# Antibody Fv substitutions against a Burkholderiaceae bacteriophage protein

The target is a bacteriophage protein from Burkholderiaceae, or possibly one domain of it.

Target sequence: MLPNRLNSRIADVICQTIAEERSAADTTSPAWRERCEVAQVAMFTDSDRRIFLSSIAHRRGEAAANALEQSADALRTQAIFKLARKPS

Starting Fv, with its heavy (HC) and light (LC) chains each numbered sequentially: VH: DVQLKQSGPGLVQPSQSLSITCTVSGFSLTYFNVHWVRQSPGKGLEWLGVILGNGNTKYNAAFISRLTISKDNSKSQVFFKMNSLQANDTGIYYCGREFFIPGMDYWGQGTSVTVSS VL: DIQMTQTTSSLSASLGDRVTISCRASQDVGYWLNWYQQKPDGTVKLLIYYESILYSGVPSRFSGSGSGTDYSLTISNLEQEDIATYFCQQFLSLPWTFGGGTKLEIK

Computed backbone of the complex, before any changes:
Amino acid sequence: MLPNRLNSRIADVICQTIAEERSAADTTSPAWRERCEVAQVAMFTDSDRRIFLSSIAHRRGEAAANALEQSADALRTQAIFKLARKPS
Amino acid sequence: DVQLKQSGPGLVQPSQSLSITCTVSGFSLTYFNVHWVRQSPGKGLEWLGVILGNGNTKYNAAFISRLTISKDNSKSQVFFKMNSLQANDTGIYYCGREFFIPGMDYWGQGTSVTVSS
Amino acid sequence: DIQMTQTTSSLSASLGDRVTISCRASQDVGYWLNWYQQKPDGTVKLLIYYESILYSGVPSRFSGSGSGTDYSLTISNLEQEDIATYFCQQFLSLPWTFGGGTKLEIK
């Protein structure tokens, strides 16, 4: 299946956002690990997202899975807005 | 394309130092972490340390007294130096990158190191 | 340090077989577990991260799962190119630790 070009552009913006955050973060910390999980869910295909969130729900509970998904959706929305405002 | 290319010394005499340069392309050292692991017949894969995007380092406690990891972001190079090598330090030494996928998603080709007894 | 144990060091199977490689952690590492493939020439590739997510470009015949402290890598429909040594790795904490590896050979 060919990649969705819009999804690839969104993923690039998310990667750039995380890259900028790394400079001020302890990237070996639990907080950073969770931030990376948020970014990963924001970029997953539907099928990978379902697999990962199901695993989180099983191991950490539904509330944890829901919170992570909500944070990922917010990050994805931010990335979409950045694409819409990209200077030419 | 993402690539990590290692220079390598090959044969090292006991008590001498090992130096490996990992030259990266396709990504920025200012944002990505670079880890070092080694593979030996006696201990398998062992994590040695990491240099973070911001330049801070963390080391495996077993190696901290003799291991230094540094980098030059502008040259896209990471430097690995380990002092006082002994025969049980014989193995293959790898650099690898990490971003937000935890672990090493791209590995260097490895540097084979033999320390004669 | 968290110890990762792969009790099977070598495994023989036939082309087309379903193969399961096991890994046990000395404590619960959750989904913070990766699988790597090391080819005979020494090249190493990330196969699976977060216990069950396939890395980009990895064939769908690979899958990962876990229950408690027991983790499995499964290869359905074994192919010639799957000759390799497979390592698990925990990333819950530093130092990262790896299983001893399982060498897979085609019979």

All structures and effects on binding are predicted by computation, and none is measured experimentally.

## Round 1. HC Phe100Arg

HC Phe100Arg, in CDR-H3, ranks far worse than the starting design, which remains the parent sequence. The phenylalanine rests against a largely nonpolar patch formed by target Cys15, Ile18, Cys36, Gln40 and Met43. With arginine, the Fv cannot be placed reliably on the target. A likely reason is the cost of burying a charge in a patch that offers no countercharge.

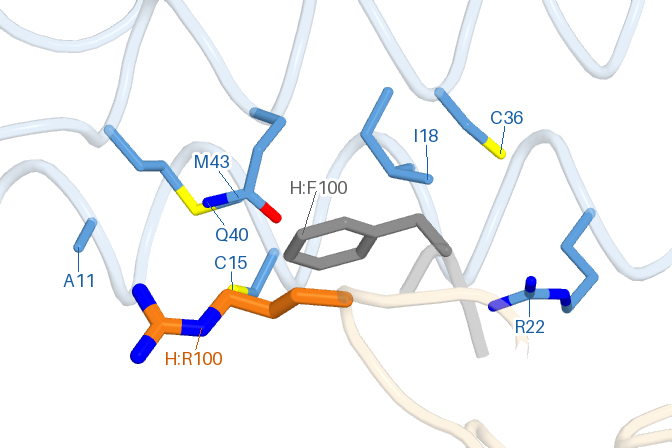
HC Phe100Arg, with the old side chain in gray, the new one in orange, and target residues including Cys15, Ile18, Cys36, Gln40 and Met43 in blue. Only one of the repeated predictions is pictured each time, with dashes for its possible hydrogen bonds; the text counts only contacts that most of the models share.

## Round 2. LC Tyr49Phe

The framework substitution LC Tyr49Phe is predicted to be beneficial and enters the parent sequence. Removing the hydroxyl ends a hydrogen bond to target Gln40, while the ring still lies against Gln40 and Phe44. The ring appears to be the useful part, and the hydrogen bond may not repay the cost of stripping water from the hydroxyl.

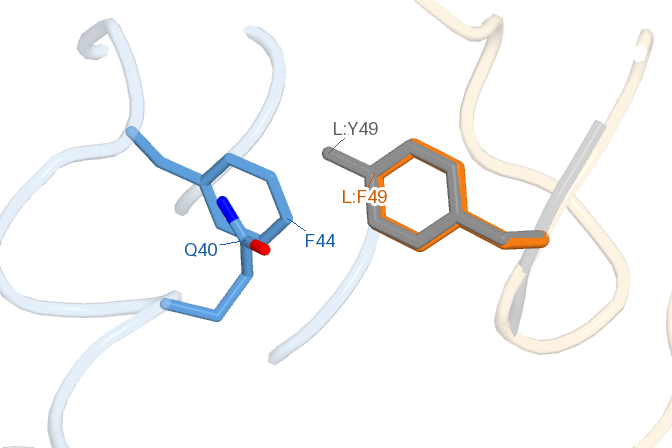
LC Tyr49Phe beside target Gln40 and Phe44.

## Round 3. LC Tyr31Asn

LC Tyr31Asn, in CDR-L1, ranks about level with the parent sequence and is not kept. Tyrosine hydrogen-bonds to target Glu37 and Arg60 and spreads across Glu37, Phe52, Ile56, Arg59 and Arg60. Asparagine retains only the bond to Arg60. However, LC Trp32 now meets target Arg60 and LC Phe91 meets target Arg33, which may compensate for the missing ring.

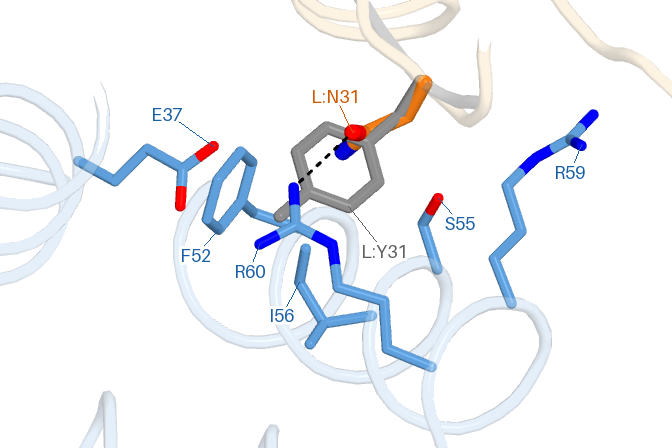
LC Tyr31Asn among target Glu37, Phe52, Ser55, Ile56, Arg59 and Arg60.

## Round 4. HC Glu98Ala/LC Phe49Asn

The combination HC Glu98Ala/LC Phe49Asn is predicted to be strongly deleterious and is discarded. In CDR-H3, HC position 98 loses its backbone hydrogen bond to target Arg22. LC Asn49 only grazes target Gln40, whereas the ring covers both Gln40 and Phe44.

Other links disappear too: the HC Lys58 salt bridge to target Asp26, the HC Phe99 backbone bond to target Arg22 and the LC Trp32 hydrogen bond to target Glu37. The penalty cannot be assigned to either substitution alone.

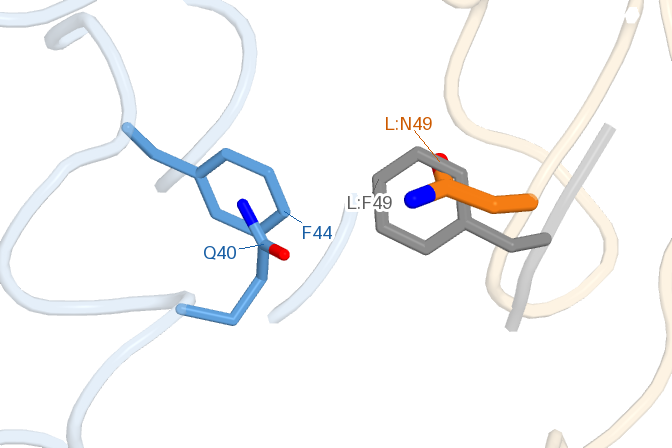
LC Phe49Asn beside target Gln40 and Phe44.

## Round 5. LC Glu51Asn

In CDR-L2, LC Glu51Asn is predicted to be neutral, so the parent sequence stands. Glutamate forms a hydrogen bond with target Ser55 and a salt bridge with Arg59, while asparagine makes no lasting contact. The HC Lys58 bridge to target Asp26 is also lost. In exchange, LC Tyr31 reaches target Ser55 and LC Phe91 gains a backbone hydrogen bond to target Arg33. The glutamate's interactions thus seem replaceable in this background.

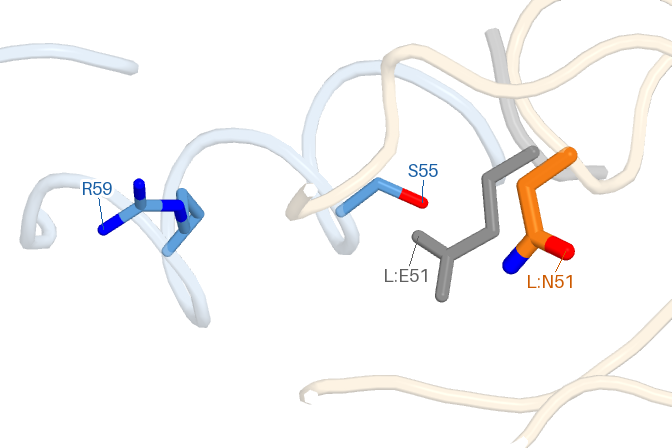
LC Glu51Asn near target Ser55 and Arg59.

## Round 6. LC Tyr31Ser

LC Tyr31Ser ranks far worse and is dropped. No dependable model of the complex emerges, so there are no new contacts to compare with the tyrosine's. Since asparagine is tolerated here, loss of the ring is an insufficient explanation. Serine may be too short to maintain the hydrogen bond to target Arg60.

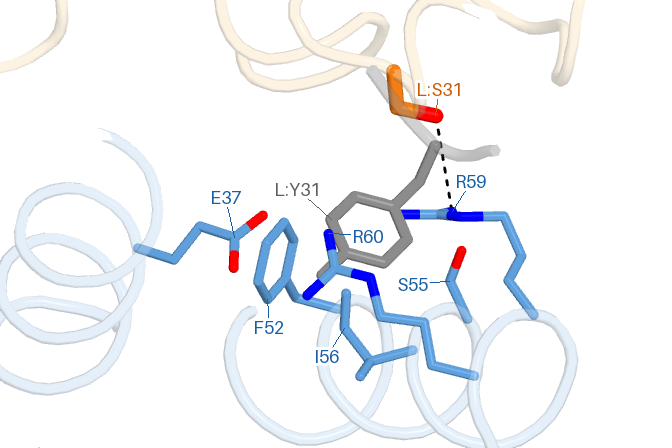
LC Tyr31Ser with target Glu37, Phe52, Ser55, Ile56, Arg59 and Arg60.

## Round 7. HC Asn54Gly/LC Tyr50Pro

Together, HC Asn54Gly/LC Tyr50Pro rank far worse, and neither is retained. In the parent sequence, HC Asn54 of CDR-H2 only brushes target Ser23 and Ala25, while LC Tyr50 of CDR-L2 presses against target Glu37, Gln40 and Phe52. The variant's binding geometry is uncertain. Proline removes an aromatic surface and constrains the backbone, whereas glycine can loosen a loop, so either could contribute.

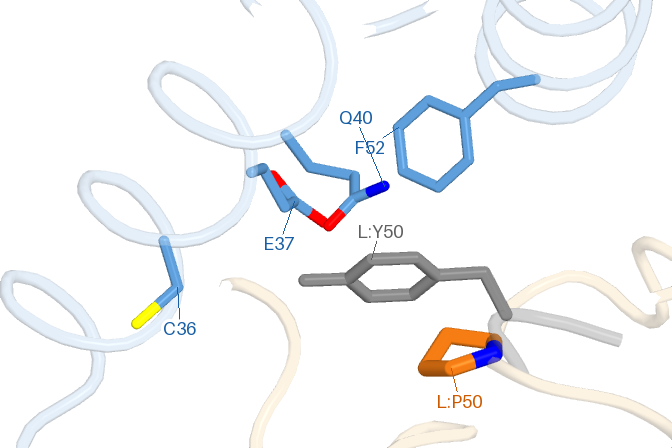
LC Tyr50Pro beside target Cys36, Glu37, Gln40 and Phe52.

## Round 8. HC Gly53Ala/HC Phe100Met

With HC Gly53Ala/HC Phe100Met, the design ranks better and becomes the parent sequence. In the model of the outgoing parent, HC Phe100 contacts target Cys15, Ile18 and Met43. Methionine keeps these and also reaches Cys36, Ala39 and Gln40, suggesting that a flexible nonpolar chain follows this helical surface well.

In CDR-H2, HC Ala53 lightly meets target Arg22, where glycine has no stable contact, and HC Leu52 gains packing against target Thr28. The benefit belongs to the pair, as neither substitution is tested alone.

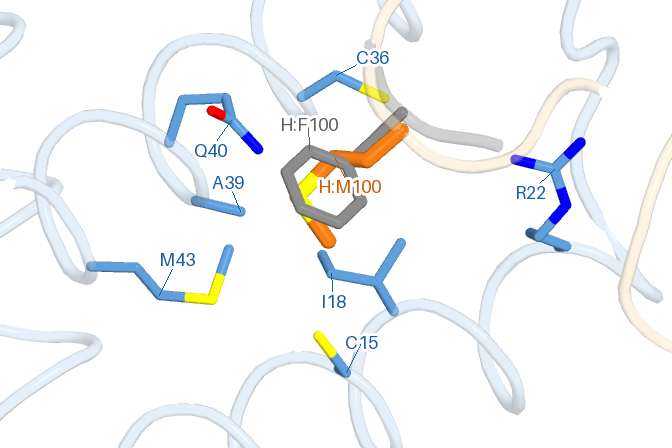
HC Phe100Met among target Cys15, Ile18, Arg22, Cys36, Ala39, Gln40 and Met43.

## Round 9. HC Tyr31Phe/LC Ile53Val

HC Tyr31Phe/LC Ile53Val is predicted to be deleterious and is set aside. In CDR-H1, phenylalanine preserves the tyrosine's contact with target Ala19 and its backbone hydrogen bond to Arg22. In CDR-L2, the shorter valine still meets target Phe44, Asp48 and Phe52 but no longer reaches Ile51. That gap is a plausible cause, despite new packing of LC Phe91 against target Arg33, although an effect of the HC substitution is not excluded.

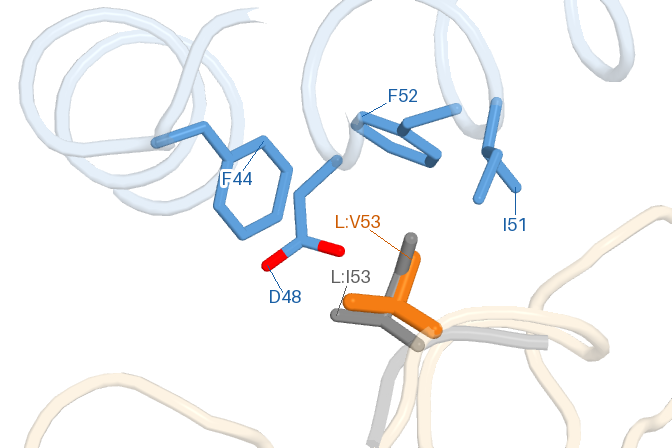
LC Ile53Val with target Phe44, Asp48, Ile51 and Phe52.

## Round 10. LC Tyr31Asn

Applied to the current parent sequence, LC Tyr31Asn ranks better and is carried forward. Asparagine gives up the tyrosine's broad packing and its bond to target Glu37, and hydrogen-bonds to both Ser55 and Arg60. LC Tyr50 picks up a bond to target Glu37 while leaving Gln40. LC Trp32 settles against target Arg60, and LC Phe91 adds a backbone bond to target Arg33.

The same substitution is neutral in round 3, where the Ser55 bond is absent. The backgrounds differ only by HC Gly53Ala/HC Phe100Met, which may shift the Fv enough to favor this polar network.

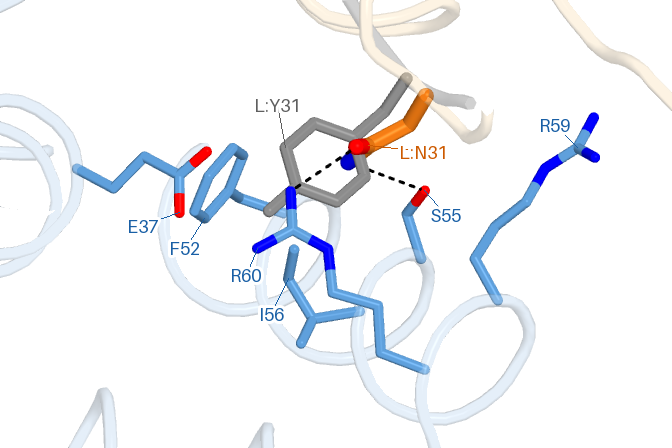
LC Tyr31Asn beside target Glu37, Phe52, Ser55, Ile56, Arg59 and Arg60.

## Round 11. LC Asn31Glu

LC Asn31Glu is predicted to be strongly deleterious, and asparagine stays. Glutamate trades the hydrogen bonds to target Ser55 and Arg60 for salt bridges with Arg59 and Arg60 and packing against Ile56 and Arg59. LC Phe49 gains contact with target Gln40, but HC Met100 loses it, HC Leu52 leaves target Thr28, and LC Trp32 leaves target Arg60. The charge pairing apparently fails to offset the disturbance across the interface.

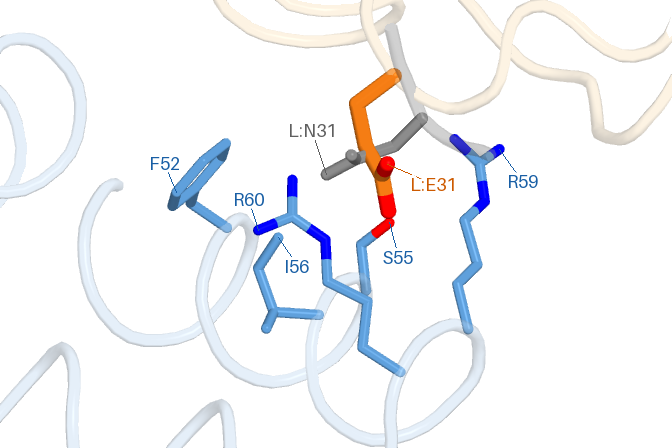
LC Asn31Glu among target Phe52, Ser55, Ile56, Arg59 and Arg60.

## Round 12. LC Gly30Leu

The CDR-L1 variant LC Gly30Leu ranks far worse and is not adopted. Glycine makes only glancing contact with target Arg59, and the leucine variant has no well-defined placement, so contacts do not explain the result. The loop may need glycine's backbone freedom, or it may lack room for a branched side chain.

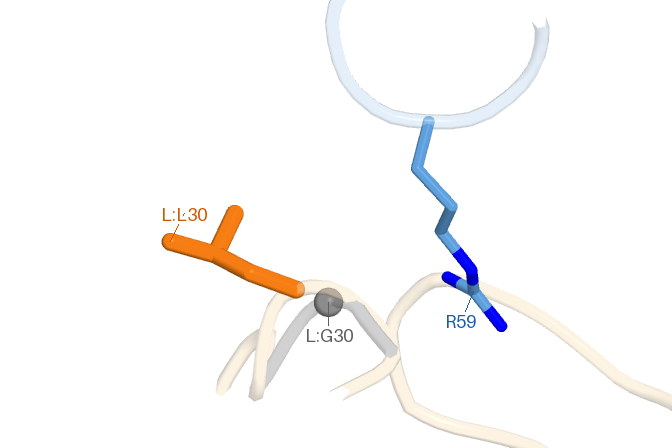
LC Gly30Leu near target Arg59, with the variant superimposed on the pose of the parent sequence.

## Round 13. LC Asn31Met

LC Asn31Met ranks far worse, leaving the parent sequence unchanged. Methionine lies along target Phe52, Ser55, Ile56 and Arg59 but lacks asparagine's hydrogen bonds. The bonds from LC Tyr50 to target Glu37 and from LC Glu51 to target Ser55 also vanish, as does the HC Lys58 salt bridge to target Asp26. Nonpolar packing alone seems inadequate at this position.

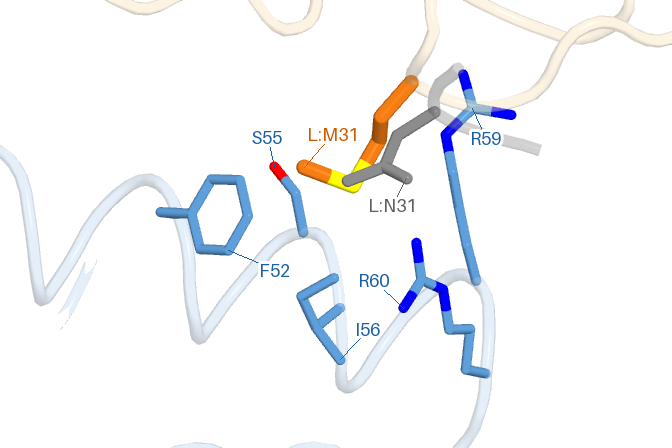
LC Asn31Met with target Phe52, Ser55, Ile56, Arg59 and Arg60.

## Round 14. HC Arg97Leu

At the base of CDR-H3, HC Arg97Leu is predicted to be strongly deleterious and is discarded. Arginine merely skims target Leu2 and Pro3, and leucine has no persistent contact. The larger changes lie elsewhere: HC Asn33 loses its hydrogen bond to target Arg22, and HC Phe99 comes away from target Ile18 and Ala19.

New contacts of HC Tyr31, Ala53 and Ile101 with target Glu20, Arg22 and Gln40, respectively, do not compensate. The arginine may act indirectly by supporting the shape of CDR-H3.

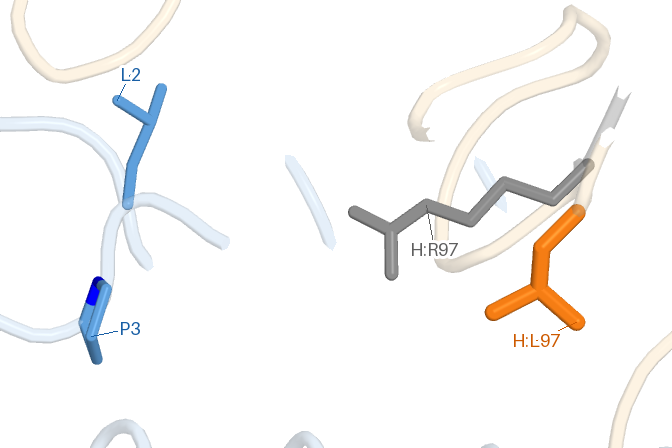
HC Arg97Leu near target Leu2 and Pro3.

## Round 15. LC Gly30Leu/LC Ser56Gly

LC Gly30Leu/LC Ser56Gly ranks far worse and is not kept. In the parent sequence, LC Gly30 sits at the edge of target Arg59, while LC Ser56 of CDR-L2 rests on target Pro3 and forms a backbone hydrogen bond with Asn4. The variant yields no trustworthy complex. LC Gly30Leu alone is strongly deleterious in round 12, so the effect of LC Ser56Gly remains unknown.

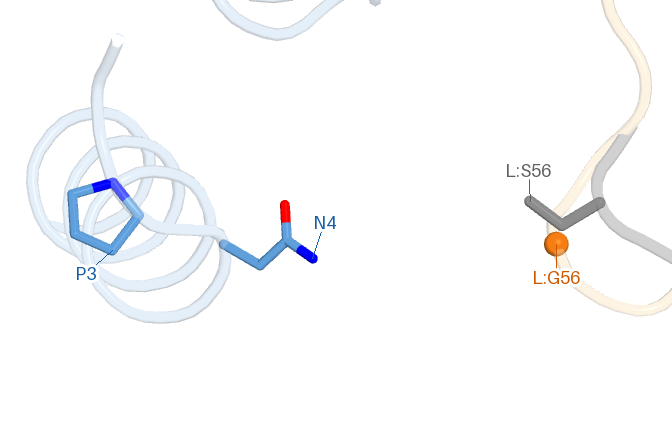
LC Ser56Gly beside target Pro3 and Asn4.

## Final design

The best design is that of round 10, carrying HC Gly53Ala/HC Phe100Met/LC Tyr31Asn/LC Tyr49Phe. It ranks far better than the starting Fv, and its interface is predicted with confidence.

Final sequence: VH: DVQLKQSGPGLVQPSQSLSITCTVSGFSLTYFNVHWVRQSPGKGLEWLGVILANGNTKYNAAFISRLTISKDNSKSQVFFKMNSLQANDTGIYYCGREFMIPGMDYWGQGTSVTVSS VL: DIQMTQTTSSLSASLGDRVTISCRASQDVGNWLNWYQQKPDGTVKLLIFYESILYSGVPSRFSGSGSGTDYSLTISNLEQEDIATYFCQQFLSLPWTFGGGTKLEIK

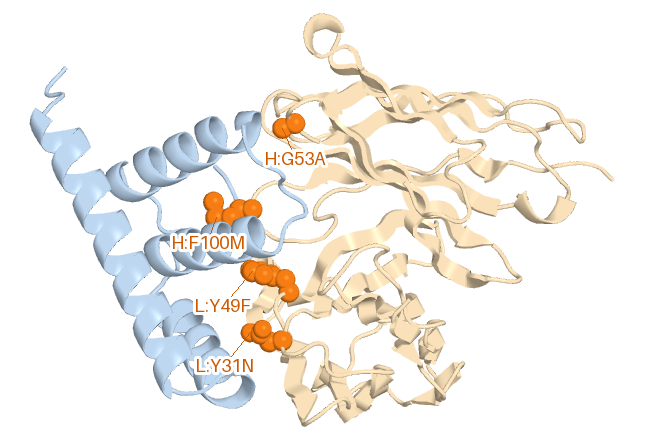
The final complex, with the target in pale blue, the Fv in pale orange, and side chains that differ from the start as orange spheres.

## What the target wants from a binder

The predictions favor nonpolar side chains in CDR-H3, with HC Phe99 against target Ile18 and Ala19, and HC Met100 in the patch around target Ile18, Cys36, Ala39 and Met43. Methionine is favored over phenylalanine when accompanied by HC Ala53. Nearby, HC Tyr31, Asn33 and Phe99 hydrogen-bond to target Arg22, and HC Lys58 pairs with target Asp26.

On the LC, the models favor phenylalanine at position 49 against target Phe44, and retain Tyr50 and Ile53 against target Phe52. LC position 31 appears to need an uncharged hydrogen-bonding side chain long enough to reach target Arg60. Asparagine ranks best there in the final background, with LC Trp32 and Tyr50 bonding to target Glu37.

The predictions disfavor arginine at HC position 100 and serine, glutamate or methionine at LC position 31. They also disfavor leucine in place of LC Gly30 or HC Arg97, residues that hardly contact the target but may shape their loops. Losing the ring at LC position 49 or 50, or shortening LC Ile53, warrants caution, although that evidence comes only from paired substitutions. Salt bridges to target Arg59 and Arg60 are a poor guide on their own, and preserving the surrounding packing and hydrogen bonds appears to matter more for predicted binding.